# Reworking a minibinder against a Hydra DHX8-like helicase

The target is ATP-dependent RNA helicase DHX8-like isoform X1 from Hydra vulgaris, possibly just one domain of it, and the starting design is an 89-residue minibinder. Every structure and binding outcome described here is computed rather than measured.

Target sequence: MEELRQLEFLSLLSKVCTELENHLKINDKTLAEFIIMLASKSKTVKGFKSQLYKNGAEFPDSLILNLHRLTKHLHPVCPSKREVSVLY

Starting binder: SPKNKKKAKKLLKKMKKKAEKAFKNKPPGSKLEFETKNGKVFAVKTADGGVIIMHLPNPNKGKPFLDLSDKELEEIEKKFDEAIKKLLQ

A model of the two together, with the target as the first chain:
Amino acid sequence: MEELRQLEFLSLLSKVCTELENHLKINDKTLAEFIIMLASKSKTVKGFKSQLYKNGAEFPDSLILNLHRLTKHLHPVCPSKREVSVLY
Amino acid sequence: SPKNKKKAKKLLKKMKKKAEKAFKNKPPGSKLEFETKNGKVFAVKTADGGVIIMHLPNPNKGKPFLDLSDKELEEIEKKFDEAIKKLLQ
Repeated sequence: MEELRQLEFLSLLSKVCTELENHLKINDKTLAEFIIMLASKSKTVKGFKSQLYKNGAEFPDSLILNLHRLTKHLHPVCPSKREVSVLY
Repeated sequence: SPKNKKKAKKLLKKMKKKAEKAFKNKPPGSKLEFETKNGKVFAVKTADGGVIIMHLPNPNKGKPFLDLSDKELEEIEKKFDEAIKKLLQ
């Protein structure tokens, strides 16, 4: 199951990077990982937006909604550093 | 505290204005970034010509930007100004 979780995370990471590129012209893995982590901790879109705002990010609402939907649809778990090292 | 959040918001606004000026003649996707003791700061020119500034707290003990202390905000402002200067070279 660890390999499946890691593949799902990498797929989500790719999709989040694509959304950022399409909306903002940003292609940054570190930003995408941070967004996934915030979204995974946020049960609602409002909560997700609040966490982004606390860190300065004033994204368009359509982007926020899409990012939140992506994280909930793919059921991602942000892997620990130990879990990531097992798969790499 | 309420005072720290007000200072953090004022700094964020100031940084955004500086980044917009620095990115004026640069293509969308242009960015600057730097590390601090509390995390990573990231500024990028967006597709609509605006700028987004984000603070990415360290996973362990990092705090959100709006919760940073005066000393932490001073470190960010100093390093941001250095990064802007380097970008304009």

The binder's third strand lays I52, M54, L56 and P57 across a largely hydrophobic target surface that includes L24, L31, F34 and F59. From the second strand, F42 and V44 meet target I26. Backbone hydrogen bonds join binder H55 to target N55, and binder F65 and L66 to target K54. On the binder's first helix, L12 rests against target G56 and K16 forms a salt bridge with target E58.

Each variant is compared with the parent sequence, the best design up to that point.

## Variant 1: L56F

L56F leaves predicted binding essentially unchanged. On the third strand, leucine touches target T30, L31 and F34, while phenylalanine keeps only L31 and F34. The ring seems to serve this hydrophobic patch about equally well, and the parent sequence keeps leucine.

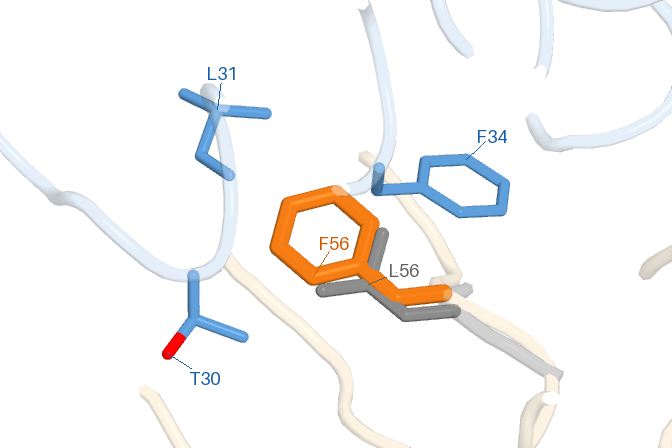
L56F beside target T30, L31 and F34, with the old side chain in gray, the new one in orange and target residues in blue. Dashes in these pictures mark polar contacts in a single prediction; the description keeps to bonds found in a majority of the models.

## Variant 2: A47S

A47S is predicted to be tolerated, with no clear gain. This loop residue lies against target K25 in either form, and serine adds a backbone hydrogen bond to target L24. The extra bond brings no evident benefit, so alanine stays.

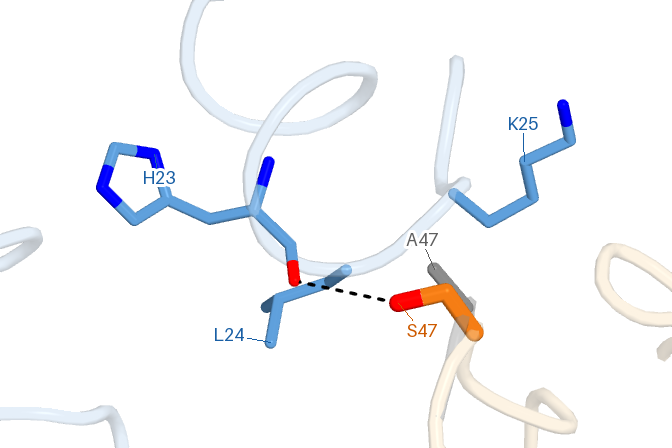
A47S with target H23, L24 and K25.

## Variant 3: V44I and M54I

Together, V44I and M54I improve predicted binding. Binder residue 44 still meets target I26, while residue 54 keeps target L31, A57 and F59 but lets go of F34. Binder H55 and F65 gain hydrogen bonds to target N55, although binder I52 loses target L24 and binder L66 loses target Y53.

Isoleucine is hydrophobic and favors strands, which may suit both sites, but neither substitution can be credited alone. Both enter the parent sequence.

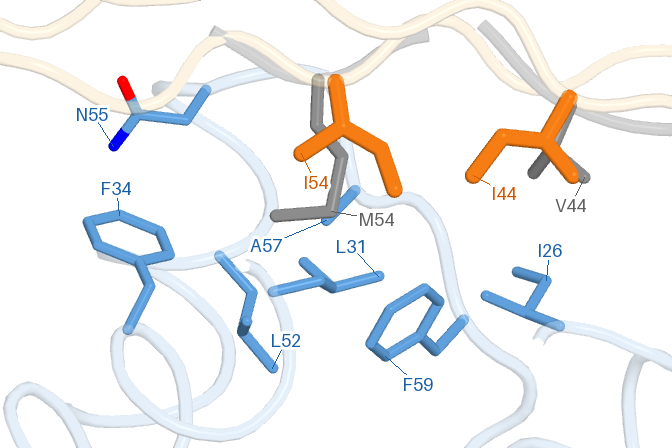
V44I and M54I among target I26, L31, F34, L52, N55, A57 and F59.

## Variant 4: G29R and L66K

The variant carrying G29R and L66K scores far below the parent sequence, and the prediction cannot place it reliably on the target. Binder G29 only grazes target K25, while L66 lies against target K54 and hydrogen bonds to its backbone. Each substitution puts a positive charge near a target lysine, so repulsion is plausible, though either change could be responsible. Neither is kept.

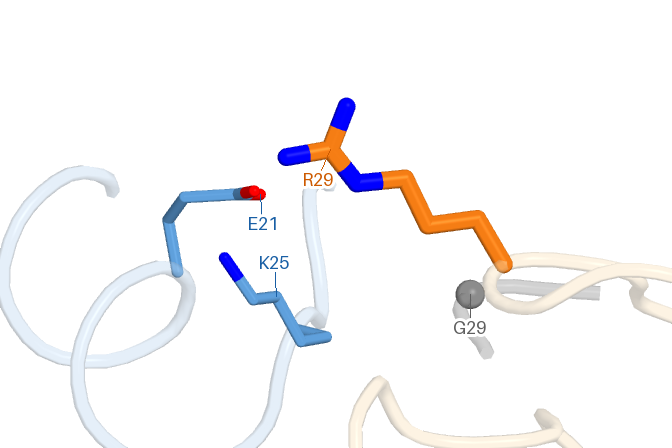
G29R, laid onto the earlier design's pose, near target E21 and K25.

## Variant 5: H55S and L56W

With H55S and L56W, predicted binding is about the same. Serine keeps the backbone hydrogen bond to target N55 but loses histidine's additional bond. Tryptophan retains target T30 and F34, gives up L31 and reaches E33 and M37. Meanwhile, binder I54 slips off target F59 and binder P57 off target F34.

Position 56 again appears to have room for a ring, though gains and losses may cancel within this pair. The parent sequence stands.

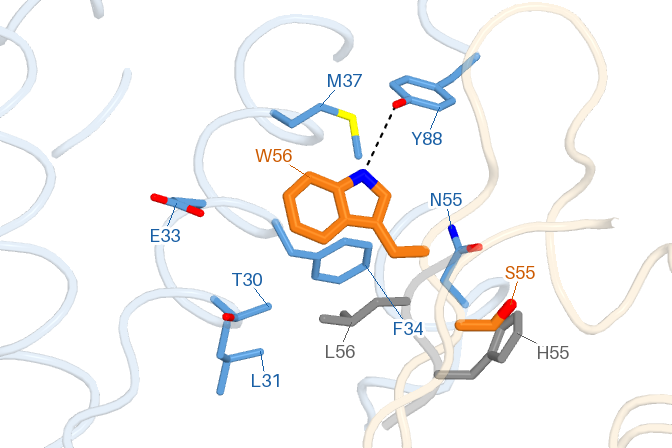
H55S and L56W with target T30, L31, E33, F34, M37, N55 and Y88.

## Variant 6: T46D

T46D is predicted to be advantageous. Threonine, on the second strand, hardly reaches target L24, whereas aspartate settles against it. Binder A47 gains contact and a backbone hydrogen bond with target H23, and binder F42 meets target I26, although the salt bridge from binder K31 to target D28 goes.

A carboxylate is no natural partner for leucine, so the benefit probably reflects local fit more than charge. D46 is carried forward.

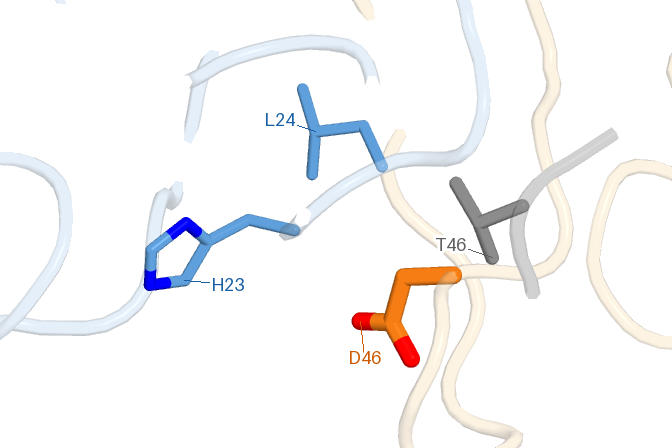
T46D next to target H23 and L24.

## Variant 7: P57A

P57A is a much poorer predicted binder. Proline sits against target F34 and N55 at the end of the third strand, and with alanine no dependable binding arrangement emerges. The ring may supply both a hydrophobic surface and a backbone constraint that alanine lacks. Proline is retained.

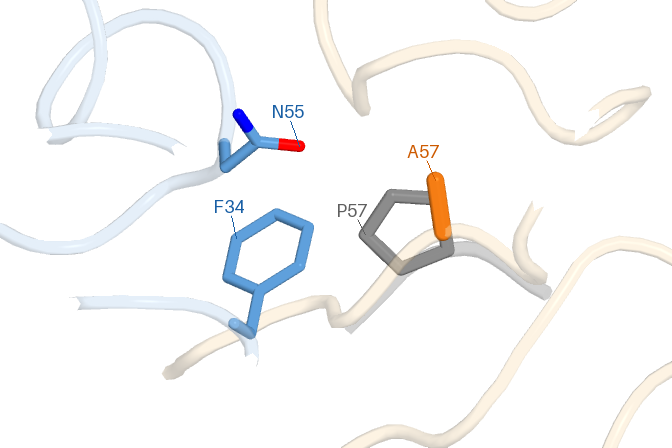
P57A with target F34 and N55.

## Variant 8: P64A

Predicted binding is greatly improved by P64A. Both residues touch target K54 from the loop after the third strand, so the visible gains lie elsewhere: binder I52 now contacts target A57, and binder I53 forms a backbone hydrogen bond with it. Releasing proline's constraint may let the neighboring strand sit more snugly. A64 joins the parent sequence.

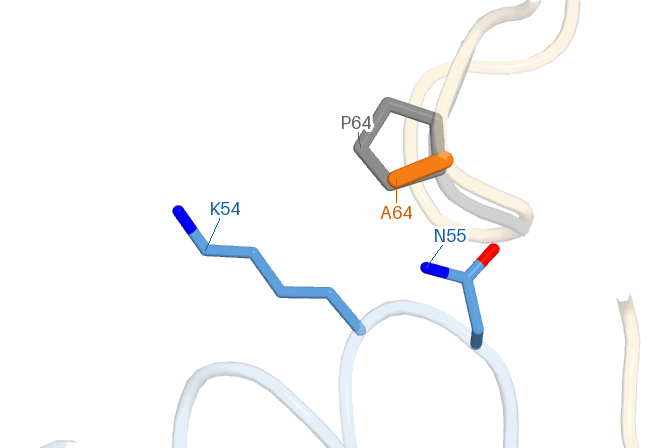
P64A beside target K54 and N55.

## Variant 9: H55N

H55N is predicted to be severely damaging. Asparagine makes the same kinds of contact with target N55 as histidine, hydrogen bonds included, so local contacts do not explain the result. Farther away, the binder loses the I53 backbone bond to target A57, the F42 contact with target I26 and a salt bridge from K40 to target D28. Histidine stays.

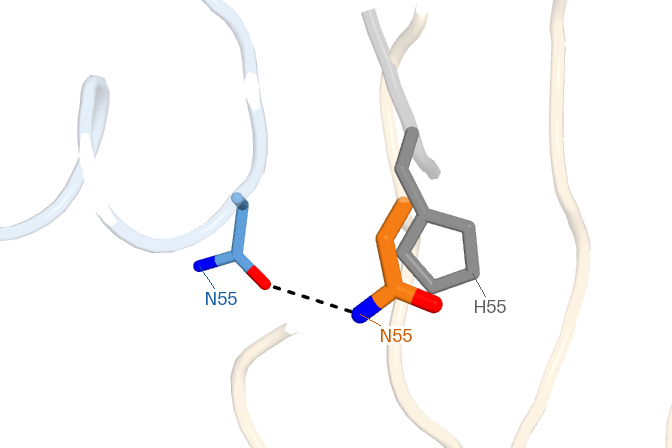
Binder H55N opposite target N55.

## Variant 10: P57A

P57A, now made in the parent sequence containing A64, sharply reduces predicted binding. Proline rests on target F34, while alanine only brushes F34 and N55. Binder H55 also loses a hydrogen bond to target N55. A similar outcome in two backgrounds strengthens the case for the proline ring, which is kept.

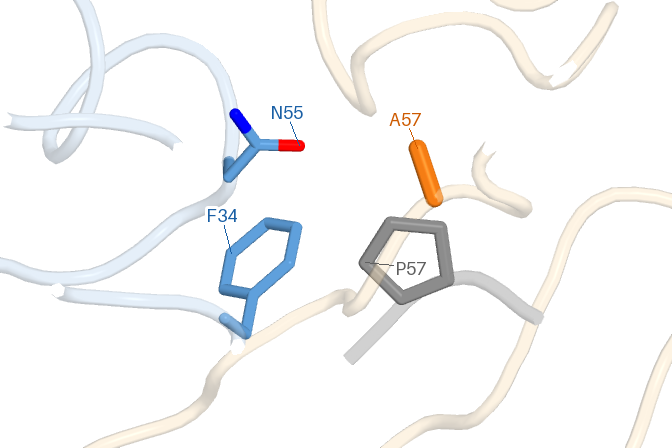
P57A near target F34 and N55.

## Variant 11: D46E

D46E scores far below the parent sequence. Glutamate has the same charge and just one more methylene, yet it loses most of the contact with target L24. Binder L12 also leaves target G56, and binder F42 leaves target I26. The longer side chain seems to fit poorly here, and it is not adopted.

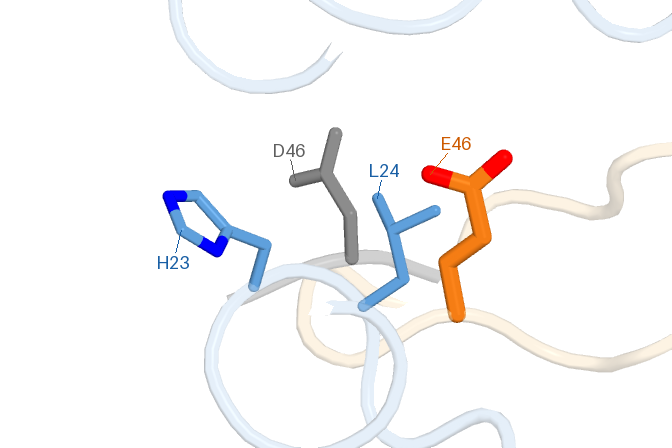
D46E with target H23 and L24.

## Variant 12: I44L

I44L makes a far poorer predicted binder. Isoleucine spans target L24 and I26, whereas leucine reaches only I26. Binder I52 picks up target L24, but the backbone bond from binder I53 to target A57 disappears. Since the two side chains are isomers, shape is the likely issue: isoleucine, like the original valine, branches next to the backbone and suits a strand. I44 remains.

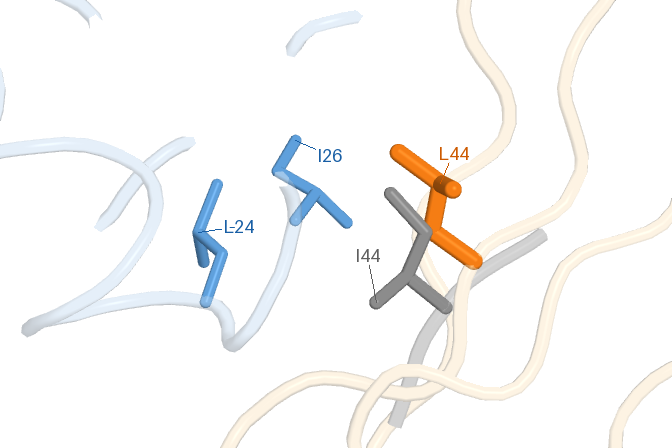
I44L against target L24 and I26.

## Variant 13: K9W and A64N

Combining K9W with A64N is predicted to be highly damaging. On the first helix, tryptophan turns a faint contact with target Y53 into a firm one. Asparagine keeps target K54 and adds contact and a hydrogen bond with target N55.

However, binder L66 loses target Y53, and binder I52 and I53 lose their links to target A57. The new contacts may come at the expense of the strand's fit, though the blame cannot be assigned to one substitution. Both are dropped.

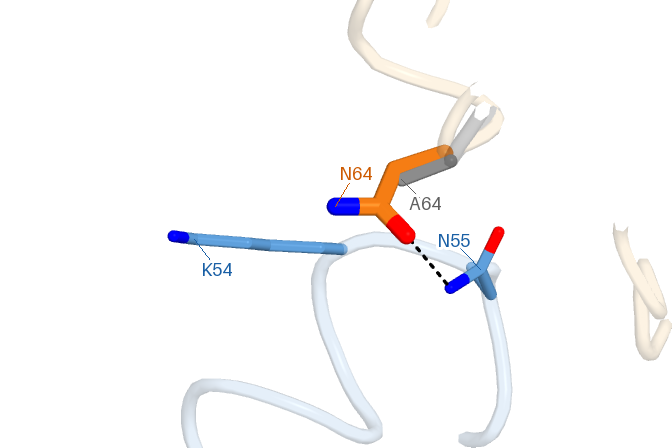
A64N with target K54 and N55.

## Variant 14: L12M

Predicted binding falls steeply with L12M. Leucine sits against target G56, while methionine merely skims N55 and G56, and binder I52 and I53 again lose target A57. Glycine leaves the target's backbone exposed, and a branched leucine may cover it better than a flexible methionine. The parent sequence keeps L12.

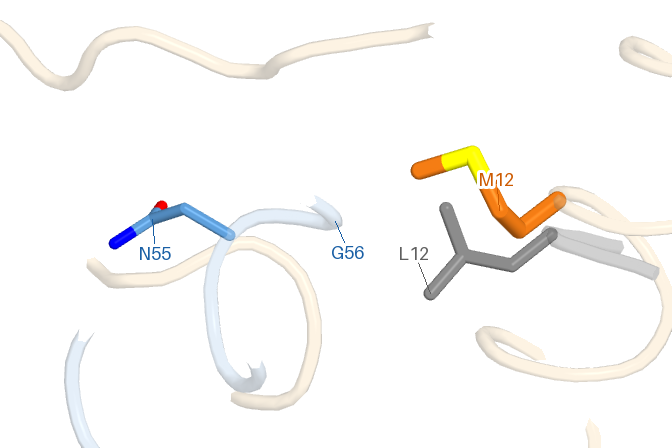
L12M near target N55 and G56.

## Variant 15: F42S

F42S scores far lower than the parent sequence. From the second strand, phenylalanine covers target I26 and D28, whereas serine makes no lasting contact with the target. A small polar side chain presumably cannot replace that broad hydrophobic face, and F42 is retained.

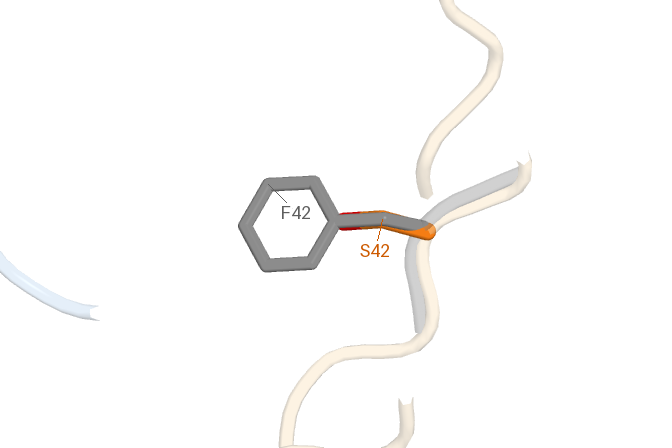
F42S, with the old binder laid onto the new pose and no target residue close enough to draw.

## Variant 16: I54R

I54R is predicted to be very damaging, leaving the binder without a trustworthy placement. Isoleucine nestles among target L31, A57 and F59. Arginine would bring a long, charged side chain into this nonpolar patch, probably at a high cost in lost hydration. I54 stays.

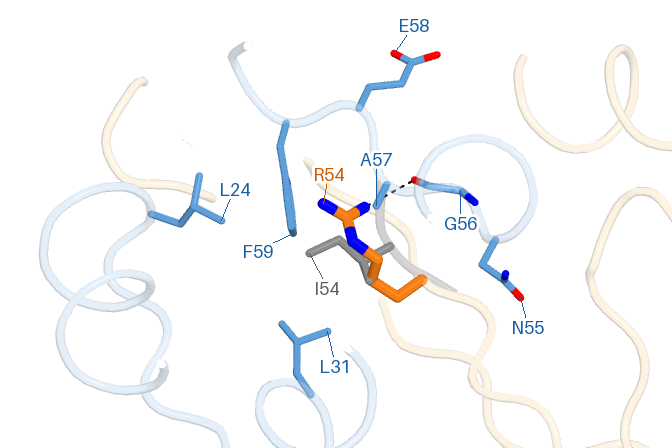
I54R among target L24, L31, N55, G56, A57, E58 and F59.

## Variant 17: D46A

D46A is a better predicted binder than the parent sequence. Alanine preserves the contact with target L24, and neighboring binder A47 gains one with target K25. Aspartate's charge therefore appears unnecessary. Taken with the threonine and glutamate results, this suggests that a short side chain without an early branch fits best. A46 is carried forward.

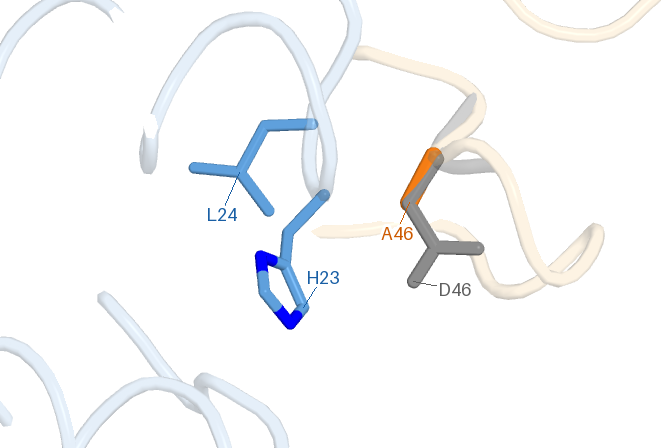
D46A beside target H23 and L24.

## The resulting design

The best design is variant 17, which differs from the start by V44I, T46A, M54I and P64A. It scores far above the starting design, and its interface is predicted with confidence.

Final binder: SPKNKKKAKKLLKKMKKKAEKAFKNKPPGSKLEFETKNGKVFAIKAADGGVIIIHLPNPNKGKAFLDLSDKELEEIEKKFDEAIKKLLQ

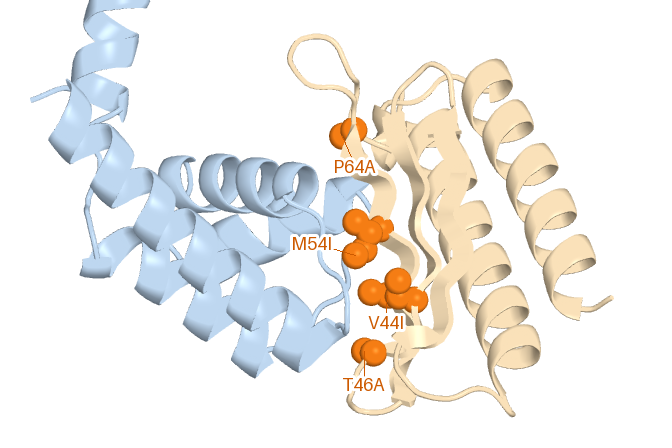
The whole final complex, with the target in pale blue, the binder in pale orange and side chains that differ from the start as orange spheres.

## What this target wants from a binder

The predictions favor hydrophobic side chains of particular shapes on the binder's second and third strands: F42 over target I26, isoleucine at 44 and a small alanine at 46 against target L24, I54 against target L31 and F59, and P57 on target F34. Position 56 is more forgiving, accepting phenylalanine and, alongside H55S, tryptophan. Outside the strands, they favor leucine at 12 against target G56 and alanine over proline at 64.

Backbone hydrogen bonds secure the modelled interface, from binder A47 to target H23, I53 to target A57, H55 to target N55, and F65 and L66 to target K54. The bond to A57 is lost in several of the much poorer predicted binders. Binder K16 and K40 add salt bridges to target E58 and D28, though neither position is varied here.

The predictions argue against arginine at 54, serine at 42, glutamate at 46, alanine at 57 and asparagine at 55, as well as the pairs G29R with L66K and K9W with A64N. Even conservative-looking substitutions such as I44L and L12M are predicted to be costly, which suggests that this surface selects for shape as well as hydrophobicity.